# Minibinder variants against a stress-response A/B barrel protein

The target is Stress-response A/B barrel domain-containing protein.

Target sequence: MIRHIVFFTVPEENRDAVRKGLSGLTAIPHALKLEIGENVKKDQWGNSVDFIVYGEFENEAALAAYKADPAYDLSTRTVKPLRETRVAADFNSDTAVKAPIR

Starting binder sequence: GRAESSRELARVVRAAVARRKATDPGHDDTRTLFGRAIRGLVEAGDLDLARELLRDLRAFGRENAPPKYQRPYRQDYRELRALYIAAVERARRQ

All structures and effects on binding described here are computed, and none has been tested by experiment.

## 1. Candidate L33E

The predicted effect of L33E on binding is strongly detrimental. In the starting design, which serves as the first reference, binder Leu33 in helix 2 rests against target Ala64 and Ala68. With glutamate there, the binder has no reliable placement on the target. The likely cause is the cost of burying a charge against alanine methyl groups, which cannot compensate for lost water. The reference stays.

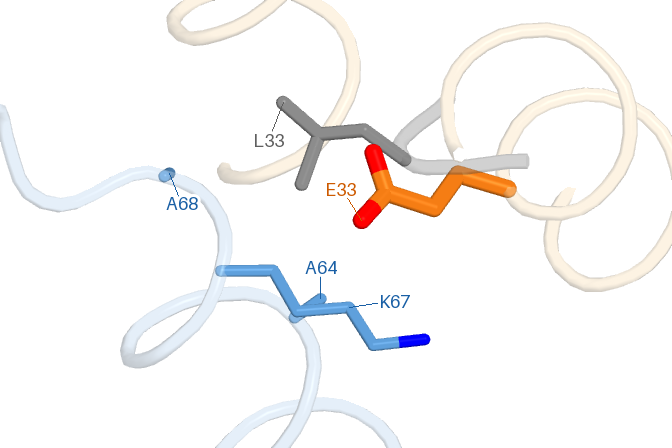
L33E beside target Ala64, Lys67 and Ala68, with the old side chain in gray, the new one in orange and target residues in blue. Dashes in these pictures mark polar contacts in a single prediction; some don't hold up in repeat predictions, and the text doesn't count them.

## 2. Candidate R19V+R20K

Should the binder carry R19V+R20K, its affinity is expected to fall sharply. Both helix 1 arginines form salt bridges with target Asp73. Arg19 also hydrogen-bonds to the backbone of target Ala68 and lies against Pro70, while Arg20 bonds to the backbone of target Lys67. The candidate has no dependable binding geometry and is dropped. Lysine keeps a charge but lacks arginine's branched hydrogen-bonding group, and valine has neither, so either replacement could be responsible.

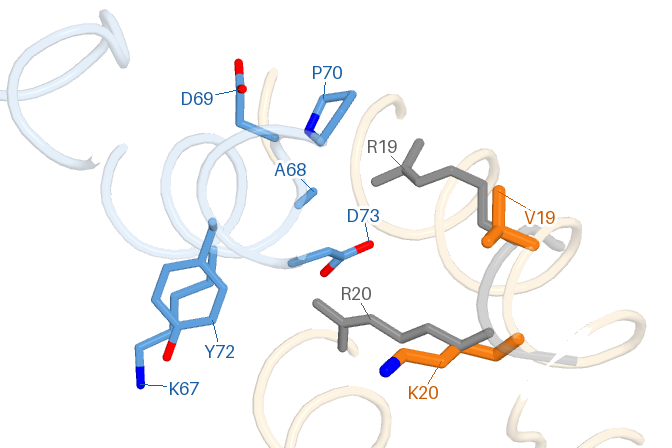
R19V+R20K overlaid on the reference pose, with target Lys67, Ala68, Pro70 and Asp73.

## 3. Candidate L33R+R36V

The binder bearing L33R+R36V is predicted to underperform the reference by a wide margin. Binder Arg36 had formed salt bridges with target Glu60 and Asp90, which valine cannot do, and position 33 again presents a charge where leucine met the target's alanines. No trustworthy complex emerges. The resemblance to L33E makes position 33 a plausible cause, without isolating it. Neither replacement is kept.

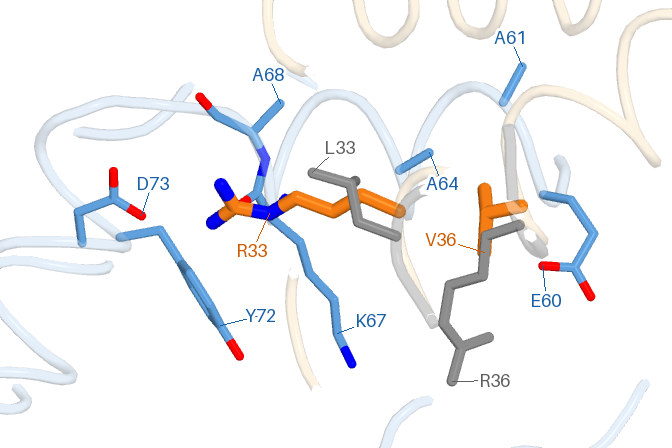
L33R+R36V overlaid on the reference pose, with target Glu60, Ala64, Lys67 and Ala68.

## 4. Candidate R20F

If the binder receives R20F, it is predicted to bind far less strongly. Phenylalanine can supply neither the salt bridge to target Asp73 nor the hydrogen bond to the target Lys67 backbone, and the binder's placement becomes uncertain. This single replacement suggests that the polar contacts of Arg20 help anchor helix 1. The starting design remains the reference.

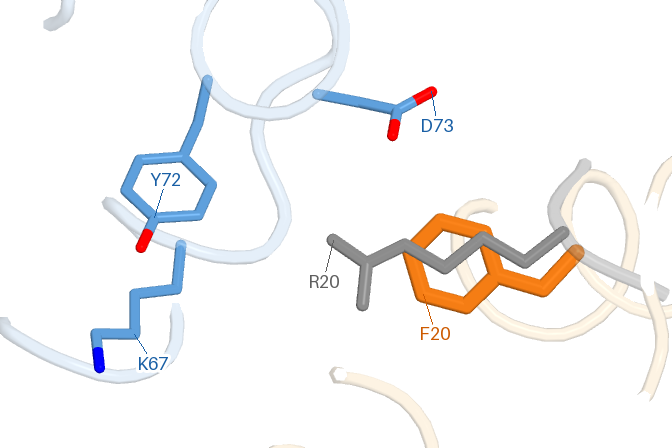
R20F near target Lys67, Tyr72 and Asp73.

## 5. Candidate R36S

Here is what R36S does to this binder: it greatly raises predicted affinity. Binder Arg36 paired with target Glu60 and Asp90 and leaned on Leu63, but also sat near the positive charge of target Lys67. Serine hydrogen-bonds to Glu60 and fits against target Ala64. Binder Arg39 gains packing and a salt bridge with Glu60, while binder Val12 loses contact with target Ala65. Relief of repulsion, with Glu60 still paired, probably explains the gain. This candidate becomes the reference.

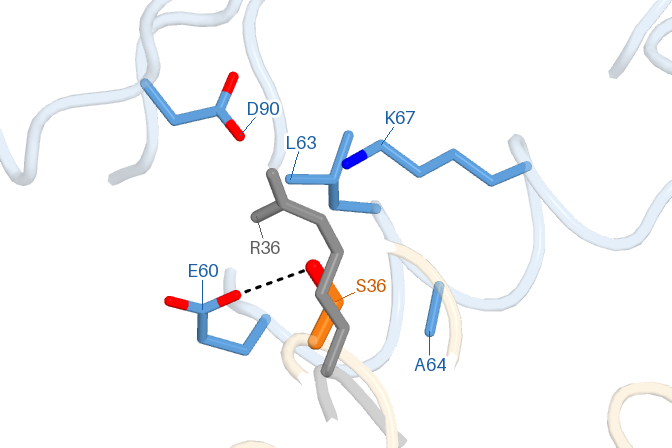
R36S among target Glu60, Leu63, Ala64, Lys67 and Asp90.

## 6. Candidate D29E+T32S

The modelled effect of D29E+T32S on binding is favorable. Both helix 2 positions keep their partners: Glu29 hydrogen-bonds to and lies against target Tyr72 and pairs with target Arg86, while Ser32 bonds to target Lys67. Elsewhere, binder Arg20 gains packing with target Asp73, but binder His27 and Ser36 lose hydrogen bonds to target Thr76 and Glu60, respectively. These contacts do not clearly explain the improvement. Both replacements enter the reference.

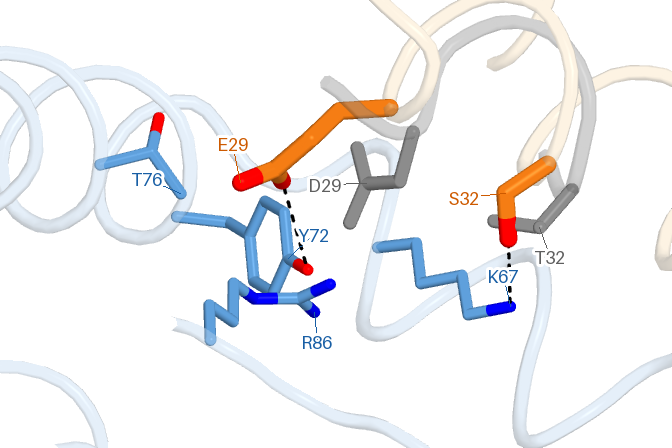
D29E+T32S with target Lys67, Tyr72, Thr76 and Arg86.

## 7. Candidate A16R+H27D

Should the binder carry A16R+H27D, its computed affinity drops steeply. In the reference, binder Ala16 sits against target Ala68, and binder His27 touches and hydrogen-bonds to target Lys80. The candidate finds no convincing pose and is set aside. Arginine may be too bulky and polar for the close approach between alanines, although H27D could also contribute.

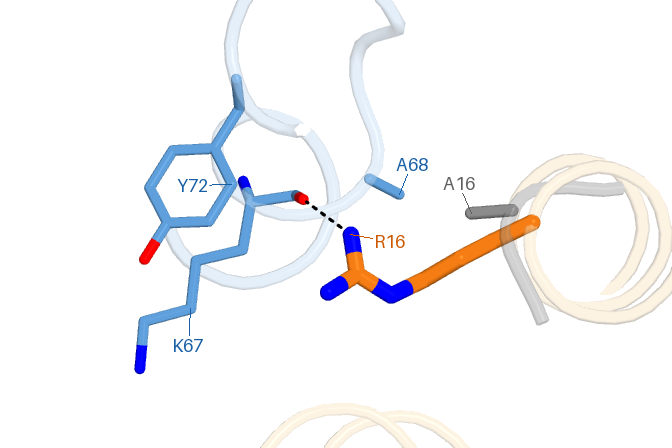
A16R near target Lys67, Ala68 and Tyr72.

## 8. Candidate L53F

The binder bearing L53F is predicted to perform much like the reference. Position 53 lies in helix 3, where neither leucine nor phenylalanine makes lasting contact with the target. A hydrogen bond appears between binder Glu43 and the backbone of target Glu60, without evident benefit. Leu53 is retained.

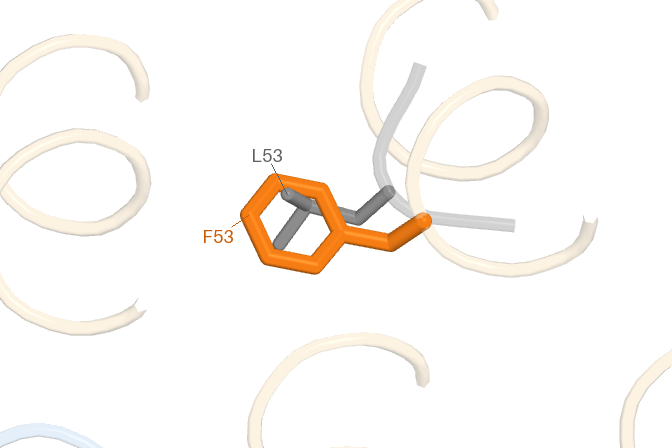
L53F, with no target residue close enough to be drawn.

## 9. Candidate L33D

If the binder takes L33D, it is expected to bind much more weakly. Binder Leu33 now nestles among target Ala64, Lys67 and Ala68, and with aspartate the complex cannot be modelled with confidence. Even the nearby lysine does not rescue an acid here. Together with the glutamate result, this points to a need for nonpolar packing. The reference is unchanged.

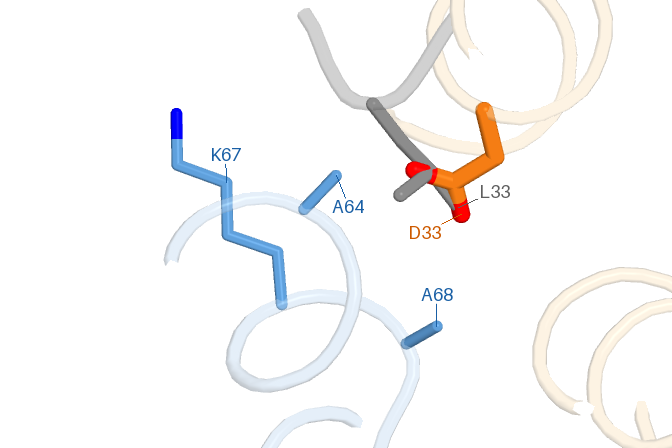
L33D beside target Ala64, Lys67 and Ala68.

## 10. Candidate S6N+R20W

What S6N+R20W does to this binder is lower its predicted affinity. Position 6 has no persistent target partner before or after. Binder Trp20 touches and hydrogen-bonds to target Asp73, but gives up arginine's salt bridge and its bond to the target Lys67 backbone. Binder Arg19 also loses its bridge to Asp73. New contacts from binder Val12, His27 and Asp28 apparently do not compensate. Tryptophan's ring NH may explain why the loss is milder than with phenylalanine. The pair is discarded.

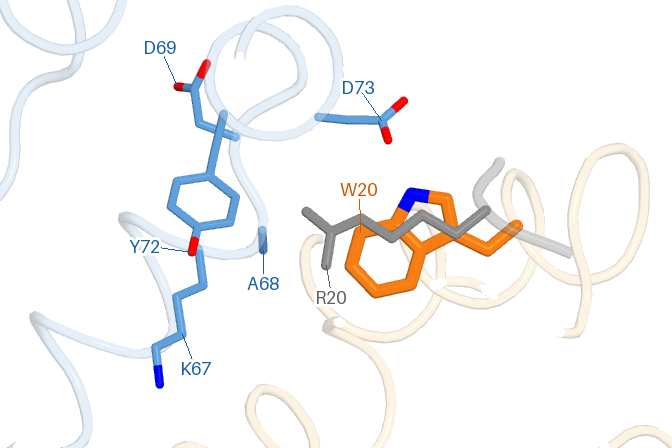
R20W with target Lys67, Ala68, Tyr72 and Asp73.

## 11. Candidate A16L+R19H

The computed effect of A16L+R19H on binding is severely detrimental. Binder Leu16 still meets target Ala68, but His19 keeps none of arginine's contacts with target Ala68, Pro70 and Asp73. Binder Arg20 loses its bond to the target Lys67 backbone, and binder Leu33 leaves target Ala64, despite polar gains elsewhere. A shorter side chain at 19 and added bulk at 16 may together unsettle the central contacts. The reference stands.

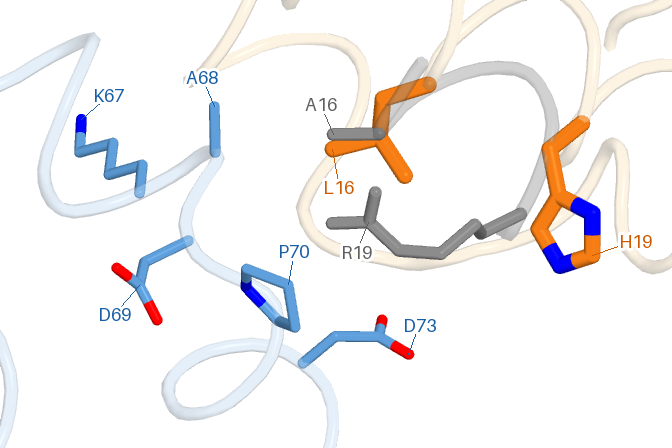
A16L+R19H near target Lys67, Ala68, Pro70 and Asp73.

## 12. Candidate S32V

Should the binder carry S32V, its affinity is predicted to fall. Valine lacks the hydroxyl that bonded to target Lys67 and only grazes that residue. Binder Glu29, about a helical turn away, also loses its hold on target Tyr72 and Arg86. Serine and threonine both make the Lys67 bond, so a hydroxyl probably helps seat this part of helix 2. Ser32 stays.

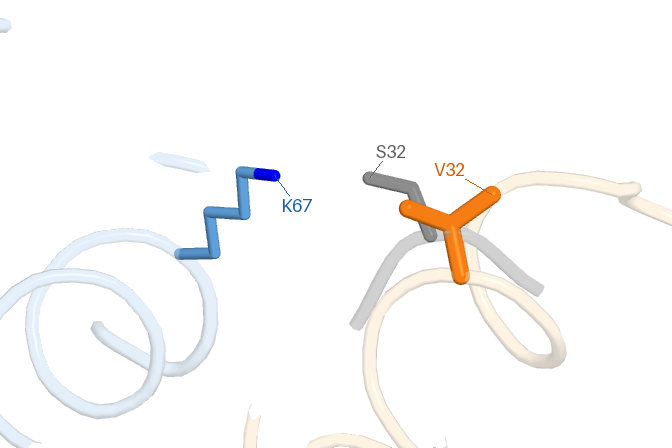
S32V beside target Lys67.

## 13. Candidate L9P+D24T

In the predictions, the binder bearing L9P+D24T falls far short of the reference. Binder Leu9 had covered target Ala61, Ala64 and Ala65, and Asp24, in a binder loop, had paired with target Lys80. The candidate has no well-defined bound arrangement. Proline may distort helix 1, and threonine removes the loop's charge at 24, but their shares cannot be separated. Neither is carried forward.

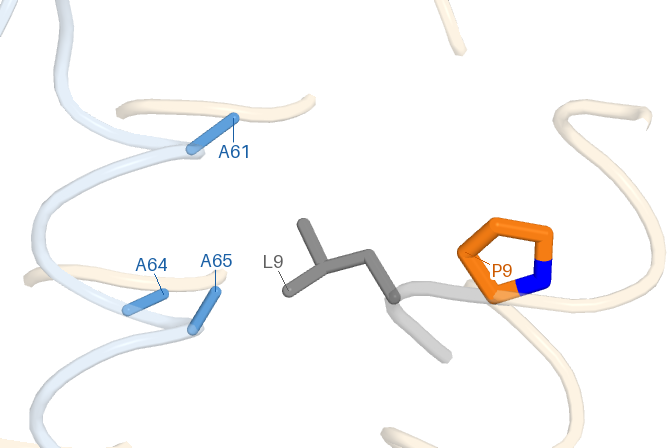
L9P overlaid on the reference pose, with target Ala61, Ala64 and Ala65.

## 14. Candidate L9F+D24Q

If the binder is given L9F+D24Q, it is modelled as binding far less strongly. Phe9 keeps contact with target Ala61 and Ala64 but not Ala65, and neutral Gln24 loses the bridge to target Lys80. Binder Glu29 switches to Lys80, leaving target Tyr72 and Arg86. Removing Asp24 may free the lysine to draw Glu29 away, though a poorer fit of the aromatic ring could matter too. The reference is retained.

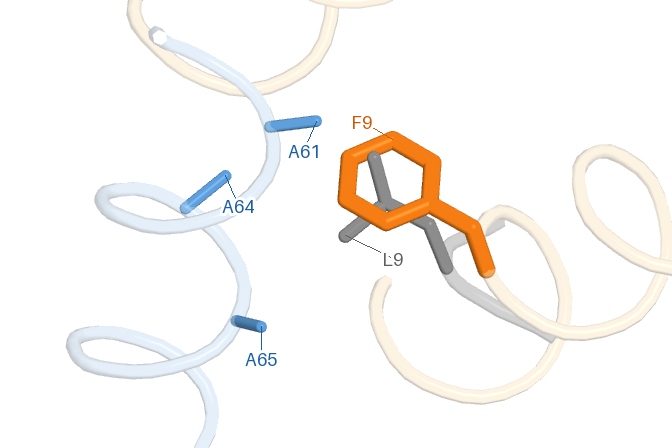
L9F against target Ala61, Ala64 and Ala65.

## 15. Candidate V12L+R19I

Here is what V12L+R19I does: it lowers the expected affinity. Binder Leu12 only brushes target Ala65 and Ala68, much as valine brushed Ala68. Ile19 loses arginine's contacts with target Ala68, Pro70 and Asp73. Binder His27 gains hydrogen bonds to target Asp73 and Thr76, and binder Asp28 pairs with target Lys80, but the loss of Arg19 probably outweighs these. The candidate is not adopted.

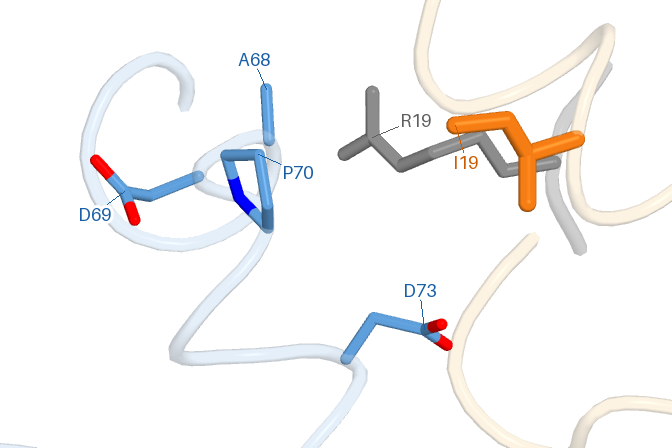
R19I near target Ala68, Asp69, Pro70 and Asp73.

## 16. Candidate E4L+G26D

The predicted effect of E4L+G26D on binding is favorable. Neither of these binder loop positions had a steady target partner. Leu4 now lies against target His30 and Ala65, while Asp26 rests on target Lys80 and forms a salt bridge with it. Binder Ser36 regains its bond to target Glu60, and binder Arg20 loses packing with target Asp73. The benefit could come from wider nonpolar coverage, the added charge pair, or both. This candidate becomes the reference.

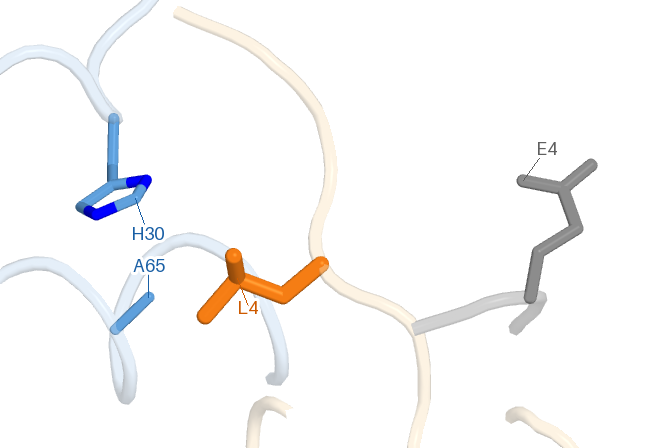
E4L with target His30 and Ala65, the previous binder overlaid on the new pose.

## 17. Candidate R20M+G40L

Should the binder carry R20M+G40L, its modelled affinity falls heavily. Met20 merely skims target Arg77, in place of arginine's bonds to target Lys67 and Asp73. Leu40, in helix 2, makes fuller contact with target Glu60 and Ala61 than glycine did, yet binder Glu29 parts from target Tyr72 and binder Asp26 loses packing with target Lys80. The result fits the other Arg20 replacements, although bulk at 40 may also displace the helix. The reference stays.

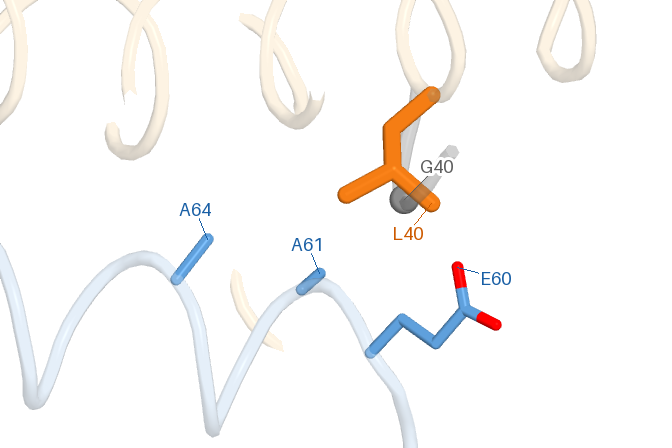
G40L beside target Glu60, Ala61 and Ala64.

## 18. Candidate A22E

The binder bearing A22E is expected to perform about as well as the reference. Neither alanine nor glutamate at this helix 1 position engages the target consistently, which probably explains why the added charge matters little. Ala22 is kept.

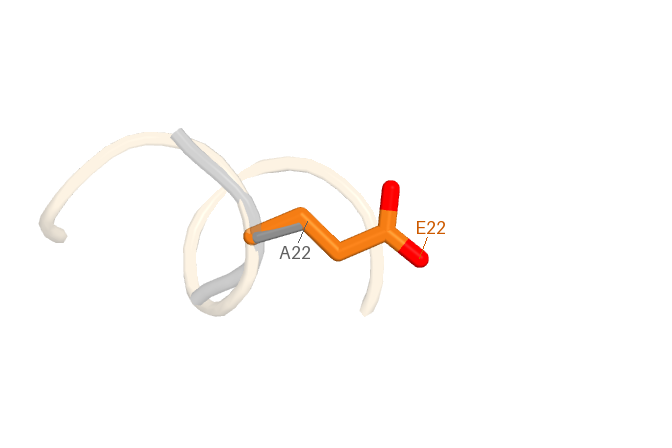
A22E, with no target residue near enough to be shown.

## The final design and what the target favors

The best design overall is candidate 16, which carries E4L+G26D+D29E+T32S+R36S. It is predicted to bind far better than the start, with a confidently modelled interface.

Final binder sequence: GRALSSRELARVVRAAVARRKATDPDHDETRSLFGSAIRGLVEAGDLDLARELLRDLRAFGRENAPPKYQRPYRQDYRELRALYIAAVERARRQ

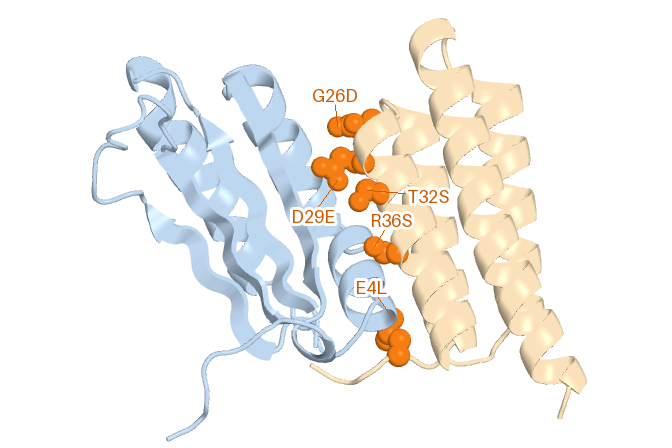
The final complex, with the target in pale blue, the binder in pale orange and side chains that differ from the start as orange spheres.

The predictions favor a nonpolar center over target Ala61, Ala64, Ala65 and Ala68, supplied by binder Leu9, Ala16 and Leu33 and extended by Leu4. Beside it, they favor arginines at binder positions 19 and 20, which reach both target Asp73 and the target backbone. Single replacements support Leu33 and Arg20 directly, while the evidence for the others comes from pairs.

Near target Lys67, the models prefer small hydroxyl side chains at binder positions 32 and 36, with binder Arg39 and Glu43 meeting target Glu60. Acids appear to suit the target's basic edge, with binder positions 24 and 26 placed toward target Lys80 and binder Glu29 toward target Tyr72 and Arg86.

The predictions disfavor a charge at binder position 33, arginine at 36, loss of the hydroxyl at 32 and removal of the arginine at 19 or 20. Less certainly, they also disfavor proline or phenylalanine at 9, a neutral residue at 24 and bulky side chains at 16 or 40.